Researcher: The target is a BrnT family toxin from Cyanophyceae, with this sequence: MERKFILNGITFIWNEEKARQNKIKHKGVTFERAIEAFFDPFLVVVDASRNYEARDAIIAMDKQNYLLFVVHLQQEDDMIRIISARKATRKERNYYEN

The starting design is an 82-residue minibinder: HFTPEEKGRKRRAKVQVKLFLAYFGTSISEELREEVERVKAEGLRSGDIEGMKRRLREVAEKYREEHPDFVEFLLHAVRKIQ

Computed backbone of the complex, before any changes:
């Protein structure tokens, strides 16, 4: 089942089963926290493509100051599909800070 | 005629500027918002991302006194565009 959340003119969409799986796989990280990270003014957007599928990720802080790595797809000008979210690695944090 | 790498750069620049503007909402003037949008649109249409970054820095200098906080964040965001 698809979920939708609209904030500041941007529509975030995701599959509920993917969100449940992500929480299990990634130590409780929710897609609601992933949305928070999209509003970190210091966010960085990086290439996260795999298997010839074009994907990007943000490296950004949620509201509790946990640095997240959030894979997403831009489907329309105002729509972002969240694919996965996890805590950033040390190398990803170094990239964010530099 | 855009390579996959050029398409990726355009895609990432587009979302970065969009999210940046969404973060500031209505705290900036409509004139400033429209100018950033125009520079973004031209850069994405042409694929000249480095030119877009340069023009965004010029916008920052133009509005430095009117919107100092926005300008500081814009210059930071521009530095991070890949």
């Amino acid at each position: 089942m698809e979920r939708k959340f609209i904030l500041n003119g941007i529509t975030f969409i995701w599959n509920e089963e993917k969100a449940r799986q992500n929480k299990i796989k990634h130590k409780g990280v929710t897609f609601e926290r992933a949305i928070e990270a999209f509003f970190d003014p210091f966010l960085v957007v990086v290439d996260a493509s795999r298997n010839y599928e074009a994907r990007d990720a943000i490296i950004a802080m949620d509201k509790q100051n946990y640095l997240l790595f959030v894979v997403h797809l831009q489907q329309e000008d105002d729509m972002i599909r969240i694919i996965s979210a996890r805590k950033a690695t040390r190398k990803e944090r170094n990239y964010y800070e530099n | 005629h855009f390579t996959p790498e050029e398409k990726g750069r355009k895609r990432r620049a587009k979302v970065q500027v969009k999210l940046f503007l969404a973060y500031f909402g209505t705290s900036i003037s409509e004139e400033l918002r429209e100018e950033v949008e125009r520079v973004k649109a031209e850069g994405l249409r042409s694929g000249d991302i480095e030119g877009m970054k340069r023009r965004l820095r010029e916008v920052a200098e133009k509005y430095r006194e009117e919107h100092p906080d926005f300008v500081e964040f814009l210059l930071h965001a521009v530095r991070k565009i890949q």

Where do they meet?

Modeller: Binder helix 1 lies against the target's strands, near hydrophobic V45 and acidic D56 and D78, and reaches target F38 and L43. Binder helix 4 covers target P41, F42 and V44 and meets the C-terminal stretch around Y95. Every structure and every verdict on binding here is computed, not measured.

Researcher: Binder A22, in helix 1, makes a backbone hydrogen bond to target N8. Is A22I likely to make the binder stickier?

Modeller: No, it is predicted to be less sticky. Isoleucine rests against target N8, I10 and F39, while binder K14 loses its packing with target Q74. The branched side chain may nudge the helix out of place. The starting design remains the current lead.

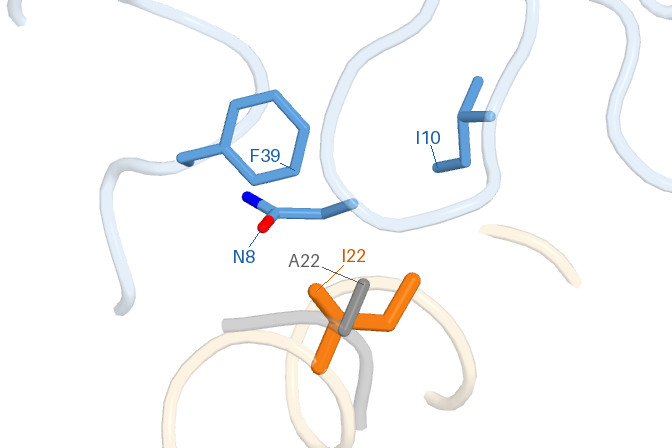
A22I is shown with the old side chain in gray, the new one in orange, and target N8, I10 and F39 in blue. Dashes in these pictures mark polar contacts in a single prediction; the text goes by what most predictions agree on, which may be fewer bonds.

Researcher: Binder K80, in helix 4, lies against target V44 and hydrogen-bonds to the backbone of Y95 and Y96. True or false: K80E would boost predicted affinity.

Modeller: False; predicted affinity falls steeply, and no reliable bound arrangement emerges. Glutamate cannot donate hydrogen bonds to backbone carbonyls as lysine can, and the target's acidic C-terminal end probably repels it.

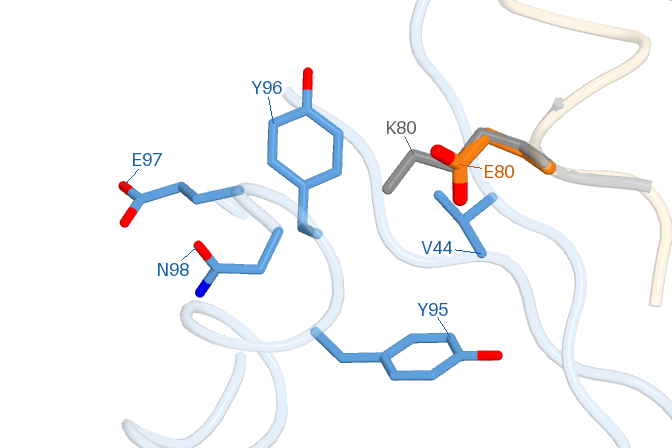
K80E is shown with target V44, Y95, Y96, E97 and N98.

Researcher: In helix 1, binder R11 packs and forms a salt bridge with target D56, while binder L19 touches target F38 and L43. Is R11A+L19Q harmful or helpful?

Modeller: Very harmful, by the prediction, which cannot place the binder with confidence. Removing a charge pair could be responsible, as could putting a polar amide on a hydrophobic patch. This step does not separate the two.

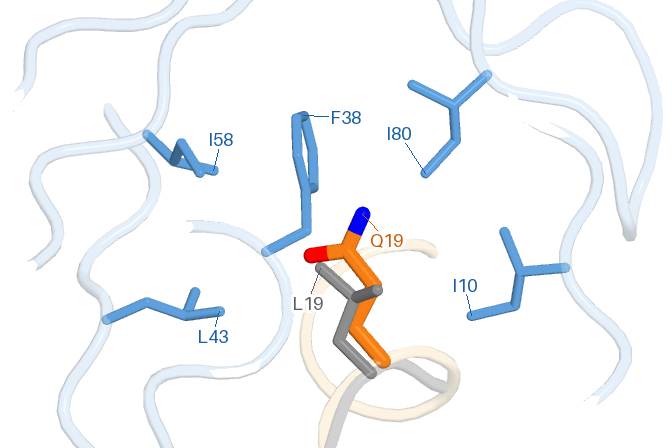
L19Q is shown near target I10, F38 and L43, with the variant laid onto the earlier design's pose.

Researcher: Back to binder K80, with its contacts to target V44 and the Y95 and Y96 backbone. Is K80R likely to make the binder stickier?

Modeller: Yes, it is predicted to be stickier, and K80R joins the current lead. Arginine keeps the same partners, although binder K14 no longer rests on target Q74. The contacts alone don't explain the gain. Perhaps the broad, positive guanidinium group meets the backbone carbonyls with better geometry.

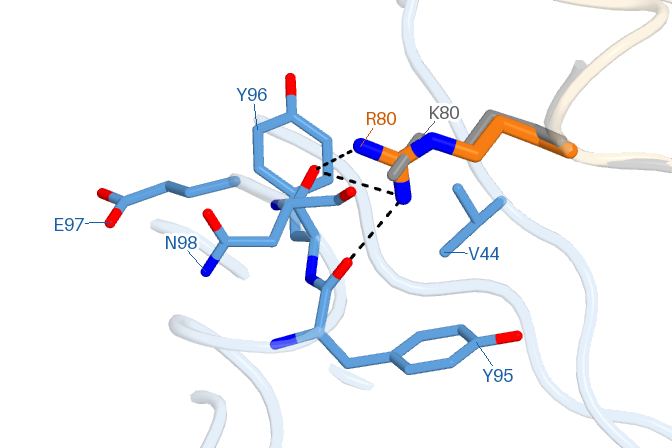
K80R is shown beside target V44 and the stretch from Y95 to N98.

Researcher: In this lead, binder V15 in helix 1 sits against target V45 and Q74. True or false: V15Y would raise modelled affinity.

Modeller: False; modelled affinity drops sharply, with no dependable pose. A tyrosine ring is probably too large for the space between the helix and the target's strands.

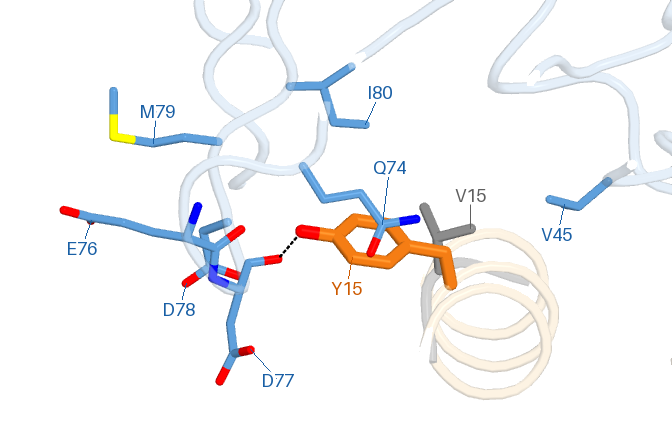
V15Y is shown with target residues including V45, Q74, D78 and I80.

Researcher: Suppose that same valine, on target V45 and Q74, shrinks. Is V15A harmful or helpful?

Modeller: Strongly harmful in the prediction. Alanine reaches V45 but not Q74. Binder R11 also loses target Q74, and binder K18 loses its salt bridge to target D78. New contacts, from binder Q16 to the target V45 backbone and from K18 to target D77, do not compensate. Since both larger and smaller residues fare badly, the space seems to suit something about valine's size.

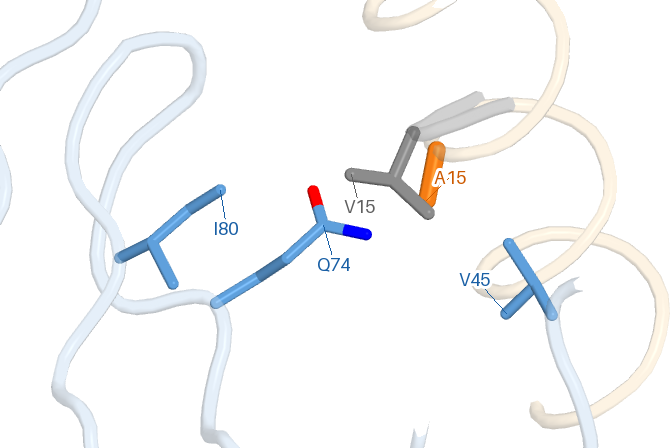
V15A is shown with target V45, Q74 and I80.

Researcher: In helix 1, binder R12 lies across target V45, V46, D47 and D56, forming a salt bridge with D56. Binder Y23 rests on target P41. Is R12D+Y23R likely to make the binder stickier?

Modeller: No, it is expected to be far less sticky, and its placement becomes uncertain. Aspartate would face acidic target residues, while arginine replaces an aromatic ring well suited to lying on proline. Either mutation, or both, could cause the loss.

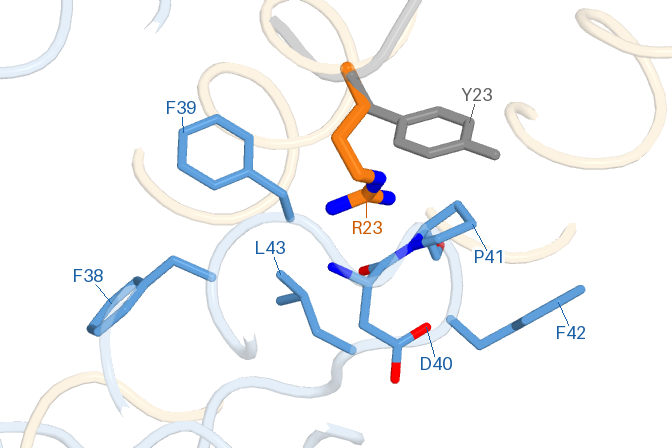
Y23R is shown near target F39, D40, P41 and F42, with the variant overlaid on the earlier design's pose.

Researcher: Binder Q16, in helix 1, hydrogen-bonds to the backbone of target L43 and touches V45. True or false: Q16R would boost computed affinity.

Modeller: False; computed affinity goes far down, and no trustworthy complex results. A long, charged side chain probably fits poorly against this largely hydrophobic stretch.

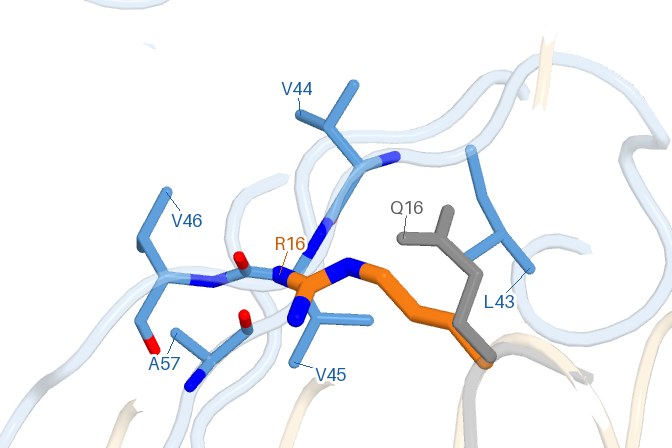
Q16R is shown near target L43, V44 and V45, with the variant placed on the earlier design's pose.

Researcher: Take binder Q16 again, on target V45 and the L43 backbone, together with binder L19, on target F38 and L43. Is Q16E+L19Q harmful or helpful?

Modeller: Predicted to be very harmful, with no pose reliable enough to read contacts from. Burying a charge and an amide on hydrophobic surface is likely costly, because both must shed water. Neither mutation can be blamed alone.

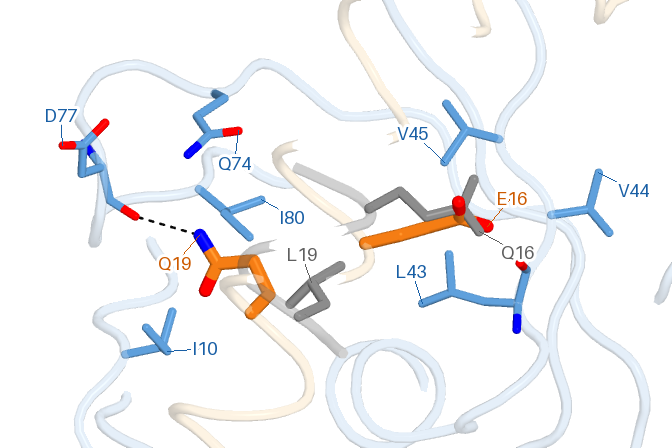
Q16E+L19Q is shown with target residues including I10, L43, V44 and V45.

Researcher: Binder R79, in helix 4, hydrogen-bonds to the backbone of target N98 in the starting design, but has no consistent partner in the current lead. Is R79H likely to make the binder stickier?

Modeller: No, the prediction is less sticky. Histidine finds no lasting partner either, and binder Y23 gains a contact with target F39, so the contacts don't explain the decline. Positive charge near the target's C-terminus may help from a distance.

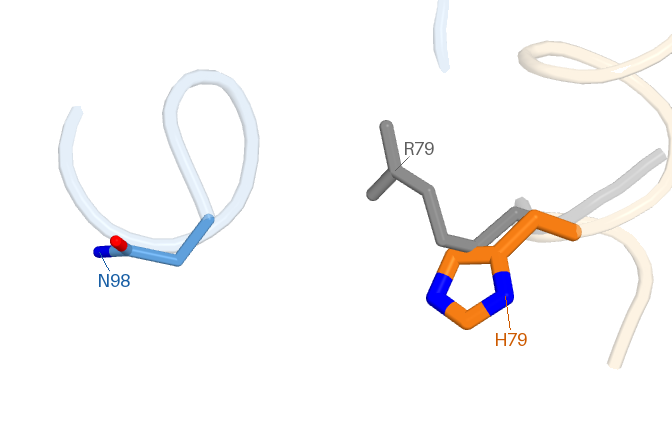
R79H is shown with target N98.

Researcher: Binder H76, also in helix 4, leans on target F42. True or false: H76R would increase predicted affinity.

Modeller: False; predicted affinity is much lower. Arginine still touches F42, leaving the cause unclear. A compact ring may simply sit better on phenylalanine than a flexible, charged chain does.

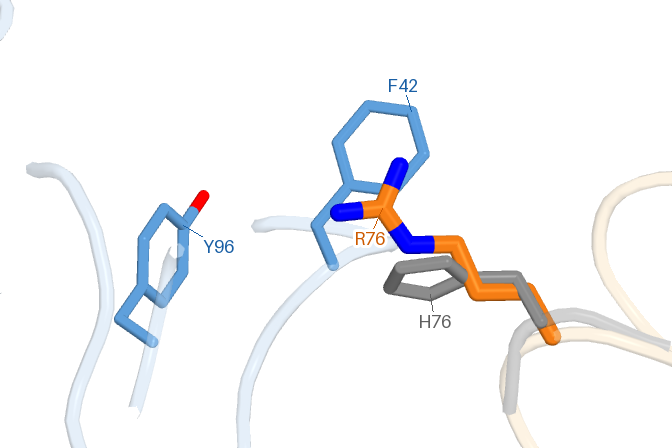
H76R is shown with target F42 and Y96.

Researcher: The current lead still has Q16 on target V45 and the L43 backbone, and L19 on target F38 and L43. Is Q16L+L19M harmful or helpful?

Modeller: Helpful, according to the prediction, and both mutations enter the current lead. L16 keeps V45 but gives up the hydrogen bond. M19 keeps F38 and L43 and also reaches target I10 and F39. Meanwhile binder R11 loses its packing with target D56 and Q74, and binder K18 loses its salt bridge to target D78. Fuller hydrophobic coverage plausibly outweighs those losses, but the credit belongs to the pair.

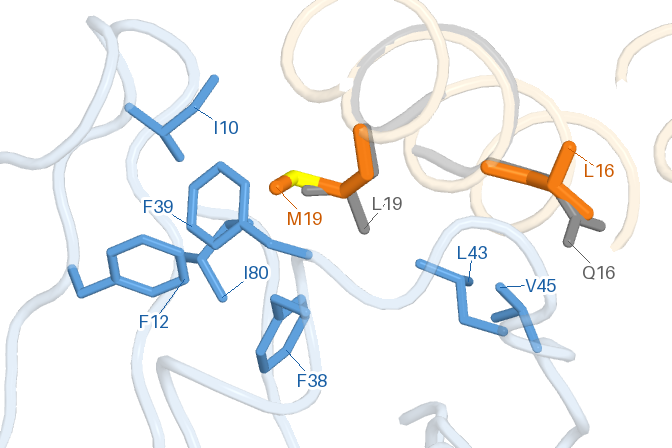
Q16L+L19M is shown with target residues including I10, F38, F39, L43 and V45.

Researcher: Binder F20, in helix 1, only grazes target P41. Is F20L likely to make the binder stickier?

Modeller: Yes, it is modelled as stickier, so F20L is carried forward. Leucine has no persistent contact with the target, so direct packing doesn't account for this. The smaller side chain might let neighbouring binder residues settle better.

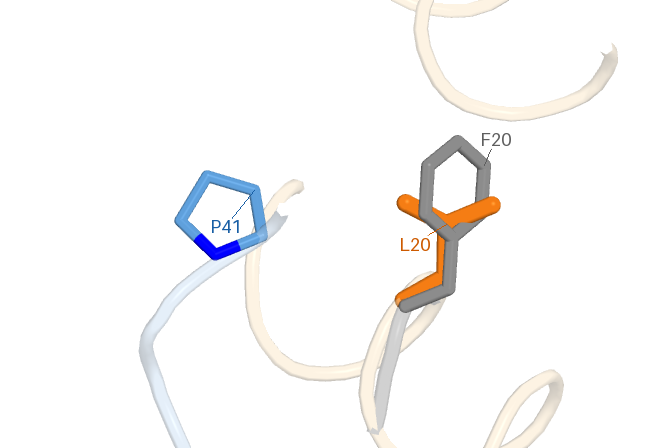
F20L is shown with target P41.

Researcher: Binder F73, in helix 4, covers target P41 and F42. True or false: F73M would boost expected affinity.

Modeller: False; expected affinity stays about level, and the current lead keeps F73. Methionine covers the same residues, which suggests that hydrophobic bulk matters more here than an aromatic ring.

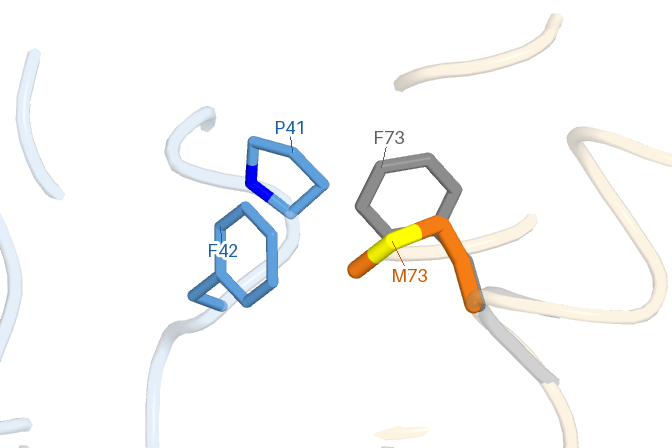
F73M is shown with target P41 and F42.

Researcher: Binder R12 still spans target V45, V46 and D47 and pairs with D56. Is R12E harmful or helpful?

Modeller: Severely harmful, as modelled. Glutamate retains only V45, and the salt bridge is gone. Binder R11, L16 and Q82 gain contacts with target D56, L43 and Y95 respectively, without making up the difference. Repulsion from D47 and D56 is the likely cause, which would also fit the result for R12D+Y23R.

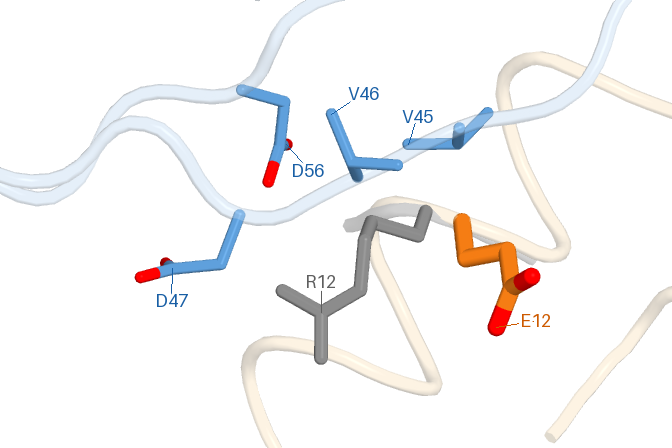
R12E is shown with target V45, V46, D47 and D56.

Researcher: Binder Q82, in the tail after helix 4, just brushes target Y95 in the current lead. Is Q82M likely to make the binder stickier?

Modeller: No, predicted binding is essentially unchanged, so Q82 stays. Methionine also only skims Y95, and this chain end probably contributes little with either residue.

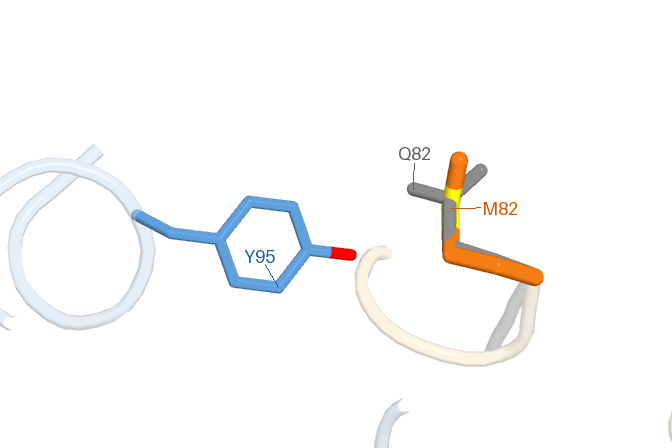
Q82M is shown with target Y95.

Researcher: Which design comes out best overall?

Modeller: The one carrying Q16L+L19M+F20L+K80R. It is predicted to bind far better than the start, with a confidently modelled interface. Its sequence is: HFTPEEKGRKRRAKVLVKMLLAYFGTSISEELREEVERVKAEGLRSGDIEGMKRRLREVAEKYREEHPDFVEFLLHAVRRIQ

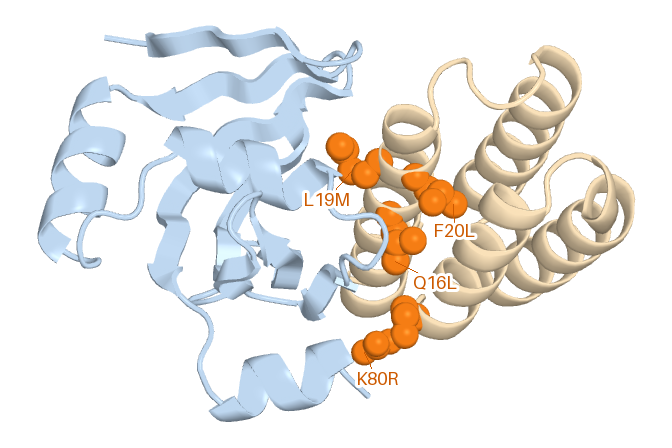
The whole final complex is shown with the target in pale blue, the binder in pale orange, and the side chains that differ from the start as orange spheres.

Researcher: What does this target want from a binder?

Modeller: On binder helix 1, the predictions favor a hydrophobic centre with positive charge beside it. That means a valine-sized residue at 15, with leucine at 16 and methionine at 19 together covering target V45, I10, F38, F39 and L43. Arginine is favored at 12, facing target D47 and D56. Binder R11 also pairs with D56 and binder Y23 rests on target P41, though neither is changed on its own. Leucine is preferred to phenylalanine at 20, just off the interface.

On binder helix 4, they favor phenylalanine or methionine at 73 over target P41 and F42, and histidine at 76 against F42. Arginine does best at 80, donating hydrogen bonds to the backbone of target Y95 and Y96, and it is preferred to histidine at 79.

They argue against acidic residues at binder positions 12 and 80, arginine at 16 or 76, a much larger or smaller residue at 15, and isoleucine at 22. Glutamate at 16 and glutamine at 19 also look unfavorable, although that evidence comes only from paired mutations.